A lone tryptophan, the only one in its chain, stands out on the helical surface of the bacterial exodeoxyribonuclease 7 small subunit. This subunit is our target, and the binder is an 80-residue miniprotein that lays two helices against it.

Target sequence: MAEEQTAQEGPLSFEQARDELEAIVRRLEDGNVTLQESVDLWERGEKLAAHCDLLLGQVESRIEAAKAQVEEPT

Starting binder sequence: SEAETFRNIASSLRELRPLLRRFISILMRPLRRSGGSSYGSRLRRAIRHLESLARRAERLIEEAEEVAEELERRERRRRQ

Computed backbone of the complex, before any changes:
Amino acid sequence: MAEEQTAQEGPLSFEQARDELEAIVRRLEDGNVTLQESVDLWERGEKLAAHCDLLLGQVESRIEAAKAQVEEPT
Amino acid sequence: SEAETFRNIASSLRELRPLLRRFISILMRPLRRSGGSSYGSRLRRAIRHLESLARRAERLIEEAEEVAEELERRERRRRQ
């Protein structure tokens, strides 16, 4: 099964999340959005927050693994 | 390098954190108008979730930088 690796979690996770969050924030800060657009942006924001939960969990796991390696000098 | 990976993680989290705060600030505006409605409840939950993410990101920034510093320290010793 060939998966689309360009849309996966790696660099996509932080850079894409950052870019999309900034776009959402800029749109909402401008105040020129309709009510429907505000709802769409909220839903995208909720999905982005859930994605951030996954990212932070992965980061925590990597940090824990690295701490174990650092504690074991040999 | 592995140390650079953790420095990049910390840097990315530092960029994400202020955007989370701005998003929270934006959501607070309609919350003041809709605080007692079902929309207000959803907004309040979203805000608490984003605040939790921001706090966790800050802790992980510190931990990632500590790991990166230790890895750099070990690399320096092996080269000397």

All structures and binding effects here are inferred by computation, not observed in experiments. Each step makes one or more edits to the incumbent, the best binder so far.

What happens if Leu60, on the binder's second helix, is cut down to Ala?

Prediction: Binding is unchanged. The leucine rests against the target's Leu56, Val59, Glu60 and Ile63, whereas alanine only grazes Leu56 and Ile63. The binder's Leu13 now reaches target Leu56, which may offset the loss. The starting design remains the incumbent.

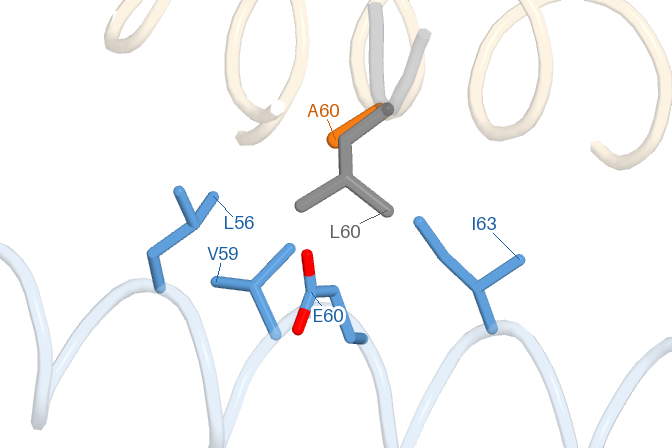
Leu60 to Ala beside target Leu56, Val59, Glu60 and Ile63, with the old side chain in gray, the new one in orange and the target's residues in blue. Each close-up shows one of several predicted models, with close polar atoms joined by dashes; the text follows the consensus of the predictions, so the two can differ.

What about Leu60 to Phe, together with Phe6 to Glu on the first helix?

Prediction: Binding is reduced, and the pair is dropped. Phe60 keeps the leucine's partners, but Glu6 retains only target Ala66, giving up Arg62 and Ile63. Binder Glu2 gains a hydrogen bond to target Gln69, while binder His49 loses its hydrogen bond to target Asp53 and binder Arg56 its salt bridge to target Glu60. Either the missing ring at 6 or the added bulk at 60 could be responsible.

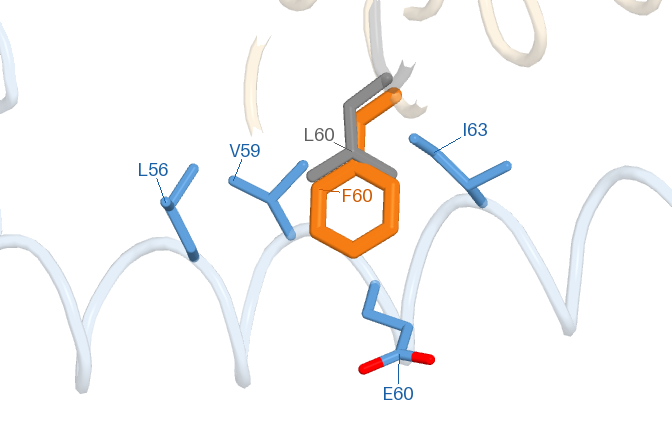
Leu60 to Phe, with target Leu56, Val59, Glu60 and Ile63.

Near the end of the binder's second helix, what does Arg74 to Pro do?

Prediction: The edit is harmless, though no advance on the incumbent. Arginine lies against target Val70 and hydrogen-bonds to its backbone, while proline makes no lasting contact. This edge of the interface seems to contribute little.

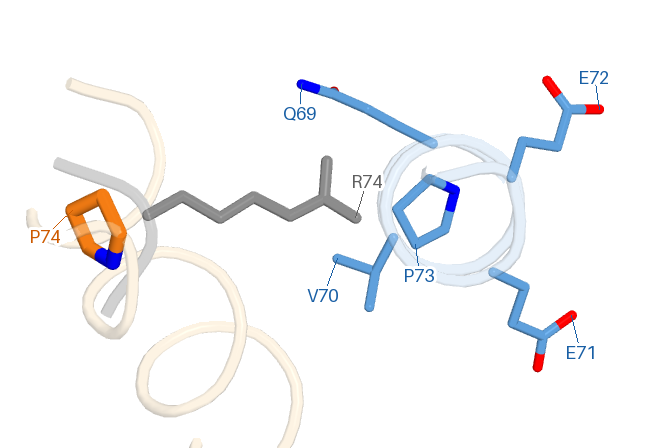
Arg74 to Pro, near the target stretch from Gln69 to Pro73.

Suppose two charges in that region are reversed, by Glu70 to Lys and Arg74 to Glu. What follows?

Prediction: There is neither gain nor loss, so the incumbent stays. Lys70 leans on target Val70 as the glutamate did, and Glu74 merely brushes it, without the hydrogen bond. Elsewhere, binder Arg56 bonds to the backbone of target Asp53. Neither original residue forms a salt bridge with the target, which may explain the tolerance.

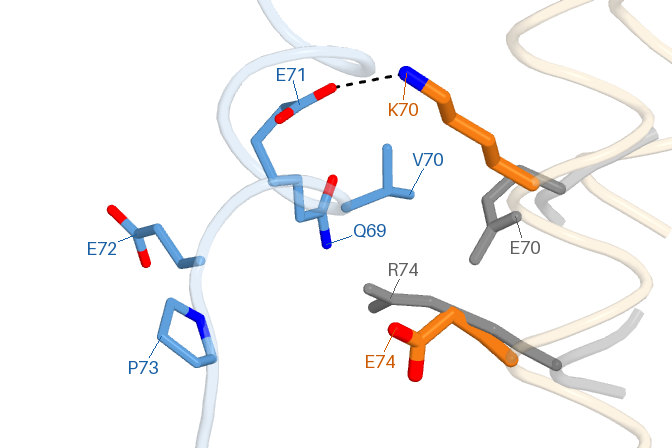
Arg74 to Glu and Glu70 to Lys, alongside target Gln69 through Pro73.

How does the binder fare with Phe23 to Glu, on its first helix, plus Arg74 to Val?

Prediction: This is a loss, and the edits are discarded. The phenylalanine ring sits among the target's Leu21, Ile24, Val25 and Gly45, of which glutamate keeps only Val25. Val74 has no steady partner, but neither did the harmless proline. The likelier cause is therefore a charge replacing a ring on a nonpolar patch.

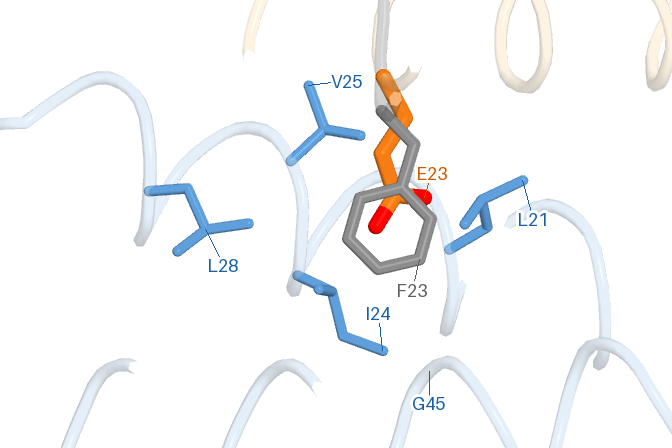
Phe23 to Glu, with target Leu21, Ile24, Val25, Leu28 and Gly45.

What comes of Leu53 to Asn, in the middle of the binder's second helix?

Prediction: Binding holds level, and the incumbent stands. Leucine touches the target's Ala49, Cys52 and Asp53. Asparagine instead hydrogen-bonds to the backbone of Ala49 and meets target Leu56, so a polar bond may be making up for lost nonpolar contact.

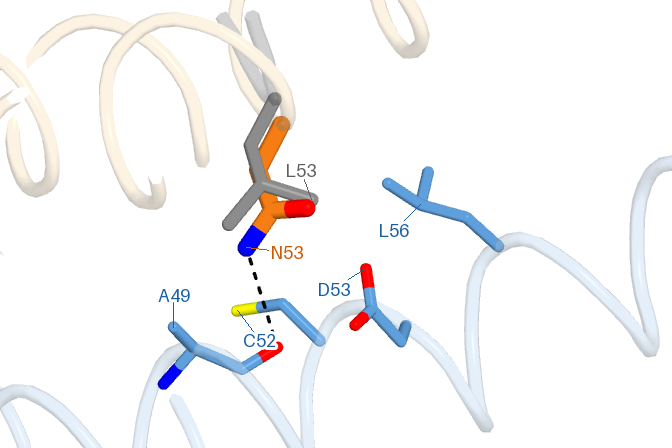
Leu53 to Asn, with target Ala49, Cys52, Asp53 and Leu56.

Back on the first helix, what is the effect of Leu20 to Lys with Phe23 to Ile?

Prediction: The pair strongly destabilizes the complex and is rejected. Lys20 loses the leucine's hold on target Leu21, and Ile23 keeps Leu21 and Val25 but not Ile24 or Gly45. Binder Ser12 and Leu19 also slip from target Phe14 and Leu21, respectively. New salt bridges, from binder Arg22 and Arg45 to target Glu22 and Glu46, apparently cannot replace this nonpolar packing, though the blame cannot be divided between the edits.

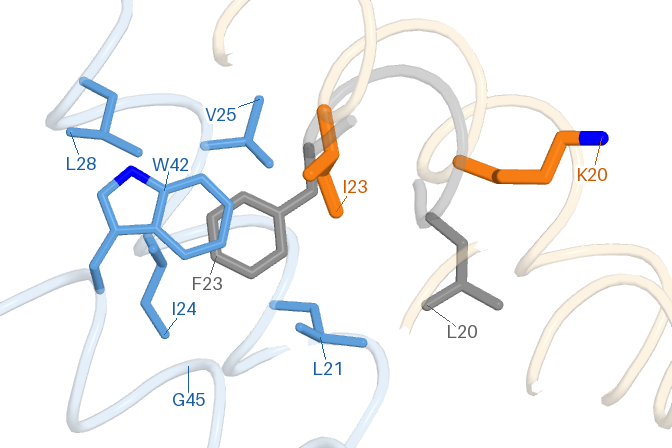
Phe23 to Ile and Leu20 to Lys, with target Leu21, Ile24, Val25, Leu28, Trp42 and Gly45.

And if Phe23 to Glu is paired with Tyr39 to Trp, on the second helix?

Prediction: The combination is harmful and is not kept. Where the tyrosine only skims target Trp42, the larger Trp39 settles against both it and target Val39. Glu23, however, reaches Leu21 and Val25 on the target and misses Ile24 and Gly45. Every variant lacking Phe23 has fared worse, which suggests the ring matters, although it was never replaced alone.

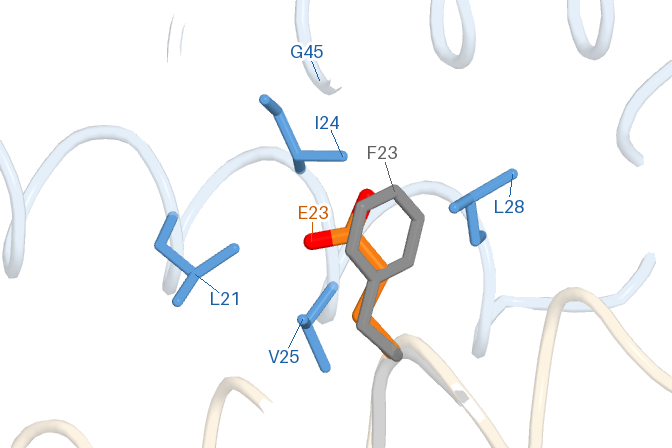
Phe23 to Glu, facing target Leu21, Ile24, Val25, Leu28 and Gly45.

What does Pro30 to Met do, late in the binder's first helix?

Prediction: Binding is improved, and this design becomes the incumbent. Proline contacts target Trp42, while methionine in this model extends to target Ser38. That exchange alone hardly explains the gain. Methionine is longer and more flexible, and it restores the backbone hydrogen-bond donor that proline lacks, so it may suit both the surface and the helix better.

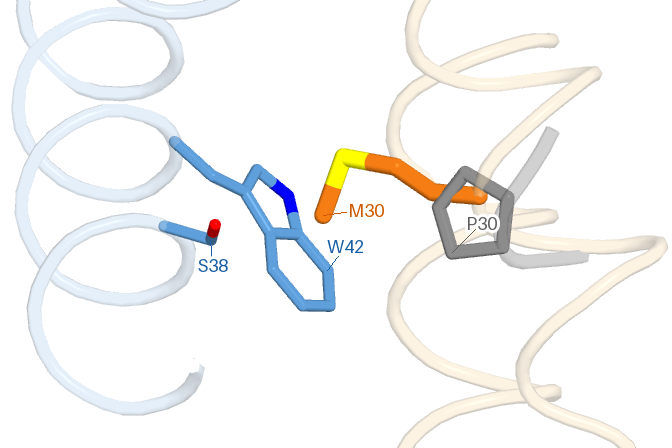
Pro30 to Met, with target Ser38 and Trp42.

With Met30 in place, what happens on making Arg42 to Met and His49 to Ala in the second helix?

Prediction: The result is a large loss, and both edits are abandoned. In the incumbent, Arg42 lies along target Trp42 and forms a salt bridge with target Glu46; methionine preserves only the tryptophan contact. His49 touches target Ala49 and hydrogen-bonds to target Asp53, and alanine does neither. Binder Leu60 also parts from target Val59. Polar partners for this acidic stretch look valuable, but we cannot tell which matters more.

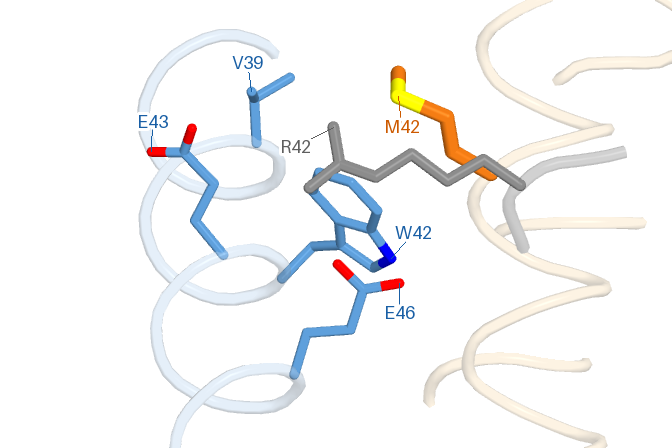
Arg42 to Met, with target Val39, Trp42, Glu43 and Glu46.

Further along that helix, what about Arg56 to His?

Prediction: The edit is harmless, and the incumbent is retained. Arginine forms salt bridges with the target's Asp53 and Glu60 and rests on its Leu56. Histidine keeps the Leu56 contact and hydrogen-bonds to Glu60, which appears to be enough.

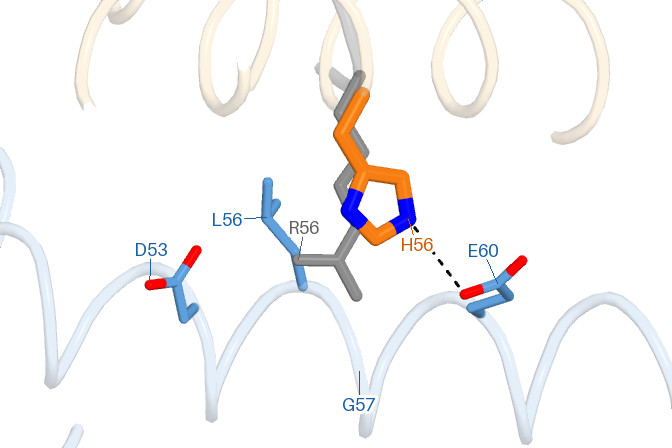
Arg56 to His, with target Asp53, Leu56, Gly57 and Glu60.

How do Leu20 to Phe and Ile26 to Val, both on the first helix, work out?

Prediction: They stabilize the complex, giving a new incumbent. Phe20 keeps the leucine's contact with target Leu21 and also reaches target Cys52. Val26 stays against target Leu28 and Glu29 but lets go of Val25. A larger ring filling nonpolar space is a plausible source of the gain, though this step cannot separate the edits.

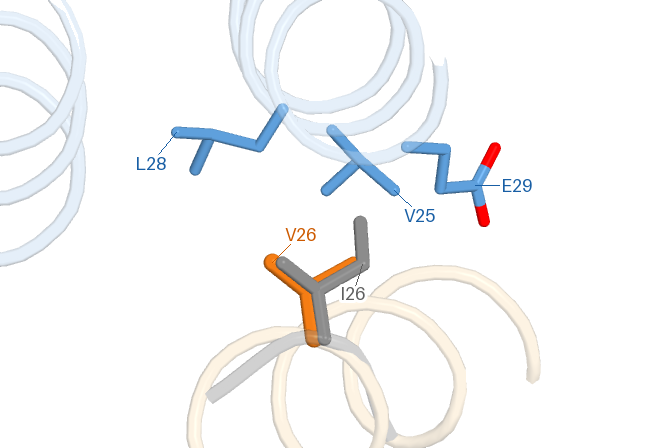
Ile26 to Val, with target Val25, Leu28 and Glu29.

What if Arg56 to His is combined with Glu15 to Asp on the first helix?

Prediction: Binding stays about the same, and neither edit is adopted. Asp15, although shorter than glutamate, maintains the contact and salt bridge with target Arg18. His56 again trades the arginine's salt bridges for a hydrogen bond to target Glu60. Both positions still offer a suitable polar partner, which probably accounts for the result.

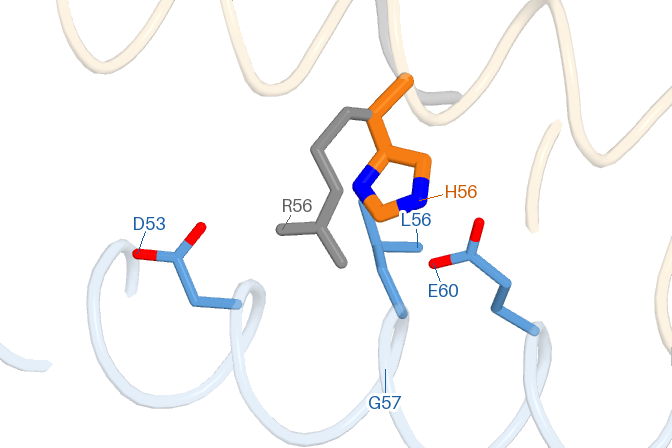
Arg56 to His, shown against target Asp53, Leu56, Gly57 and Glu60.

On the second helix, what follows from Ala46 to Leu with Glu70 to Ala?

Prediction: This is a gain, and the pair joins the incumbent. Ala46 scarcely reaches the target's Trp42 and Glu46, whereas leucine fits against both. Binder Phe23 now meets Trp42 too, and binder Arg74 hydrogen-bonds to the backbone of target Gln69. Ala70 touches target Val70 as before. Fuller packing around the tryptophan is an attractive explanation, but neither edit was tried alone.

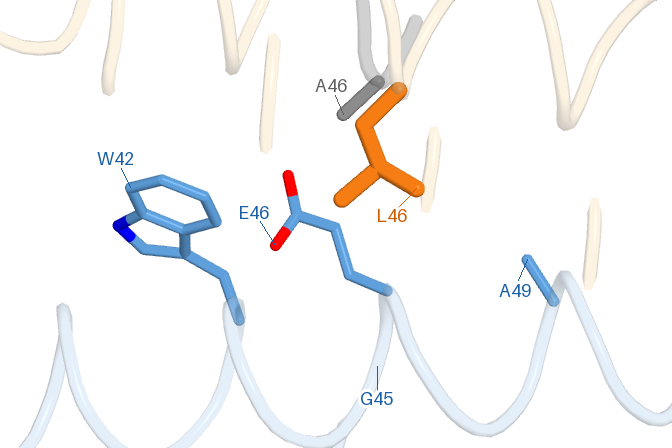
Ala46 to Leu, with target Trp42, Gly45, Glu46 and Ala49.

What do Ser12 to Asp and Arg14 to Lys do on the first helix?

Prediction: They leave binding unchanged and are not carried forward. Asp12 contacts target Phe14 just as serine does, and neither arginine nor lysine at binder position 14 engages the target steadily. With the contacts preserved, little change makes sense.

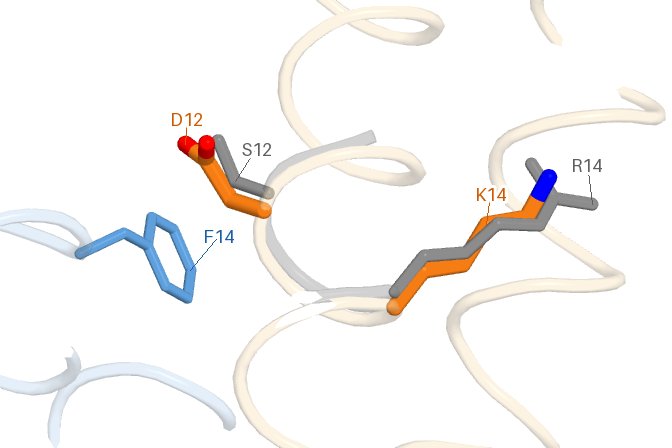
Ser12 to Asp and Arg14 to Lys, near target Phe14.

How does the second helix take Ser52 to Arg and Leu71 to Phe?

Prediction: The edits are harmless, but the incumbent keeps its place. Binder position 52 has no stable target contact before or after. Phe71 adds target Ala66 to the leucine's contact with Val70, yet extra surface at this edge seems to count for little.

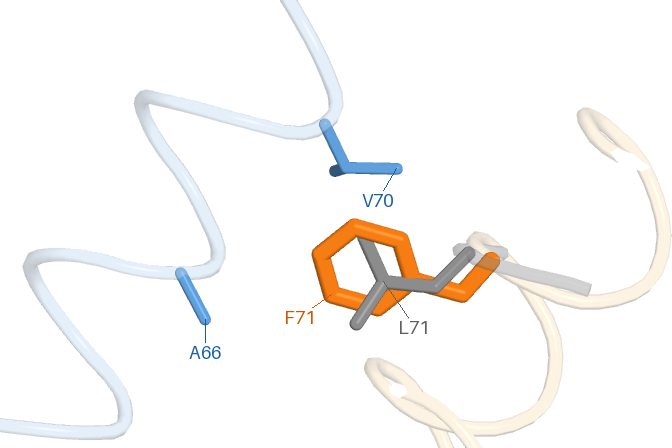
Leu71 to Phe, with target Ala66 and Val70.

What if Leu71 to Phe comes with Ala3 to Ser, near the binder's start?

Prediction: No real difference emerges, so the incumbent remains. Ser3, like the alanine, has no steady hold on the target. Phe71 now spreads over the target's Ala66, Gln69 and Val70, again without evident benefit. Binder Arg22 also sits near target Arg26, a like-charge pairing with no apparent net cost.

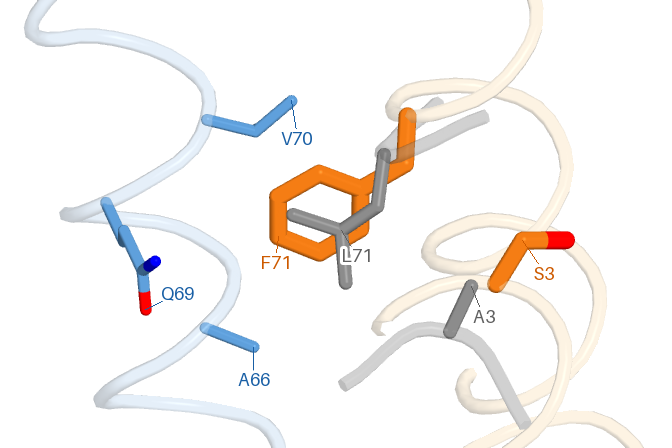
Leu71 to Phe and Ala3 to Ser, with target Ala66, Gln69 and Val70.

What happens with Val26 to Ile, which restores the binder's original residue?

Prediction: Binding is unchanged, and valine stays. Isoleucine regains target Val25 while keeping Leu28 and Glu29. Since the two residues seem interchangeable here, the earlier gain from the paired edits at 20 and 26 probably came from Phe20.

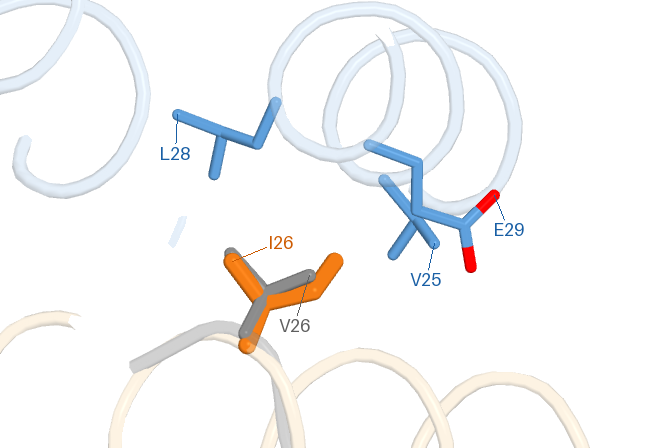
Val26 to Ile, with target Val25, Leu28 and Glu29.

The best design overall is this last incumbent, carrying Leu20 to Phe, Ile26 to Val, Pro30 to Met, Ala46 to Leu and Glu70 to Ala. Its predicted binding is greatly improved over the start, and its interface is modelled with confidence. In that model, Met30 lies against target Trp42.

Final binder sequence: SEAETFRNIASSLRELRPLFRRFISVLMRMLRRSGGSSYGSRLRRLIRHLESLARRAERLIEEAEEVAEALERRERRRRQ

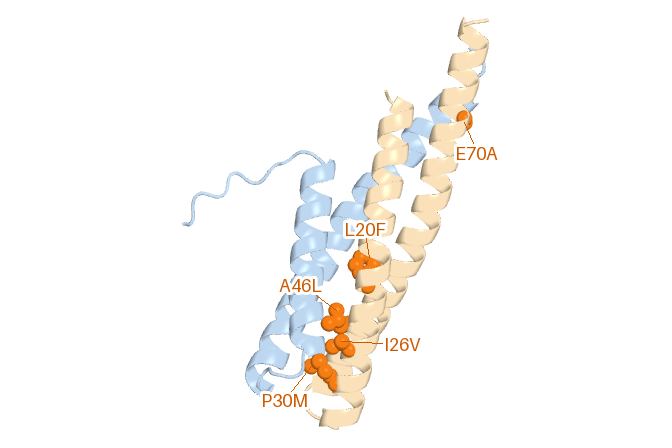
The whole final complex, with the target in pale blue, the binder in pale orange and the side chains that differ from the start as orange spheres.

What, then, does this target want? The predictions favor large nonpolar side chains over the patch running from its Leu21 and Val25 to its Trp42 and Cys52. On the binder, that means phenylalanine at 20 and 23, methionine rather than proline at 30, and probably leucine at 46. They also favor keeping polar partners for the target's acidic residues: Arg42 facing Glu46, His49 facing Asp53, and arginine or histidine at 56 facing Glu60. Either acid serves at binder position 15, opposite target Arg18.

Binder positions 26, 53, 70, 71 and 74 tolerated the edits tried, as did 60 when made smaller, and added contact near target Val70 brought no predicted gain. The changes to avoid, each seen only alongside another edit, are a charge at 20 or 23, a smaller side chain at 23, stripping the polar groups from 42 and 49 together, and replacing Phe6 with an acid while enlarging 60.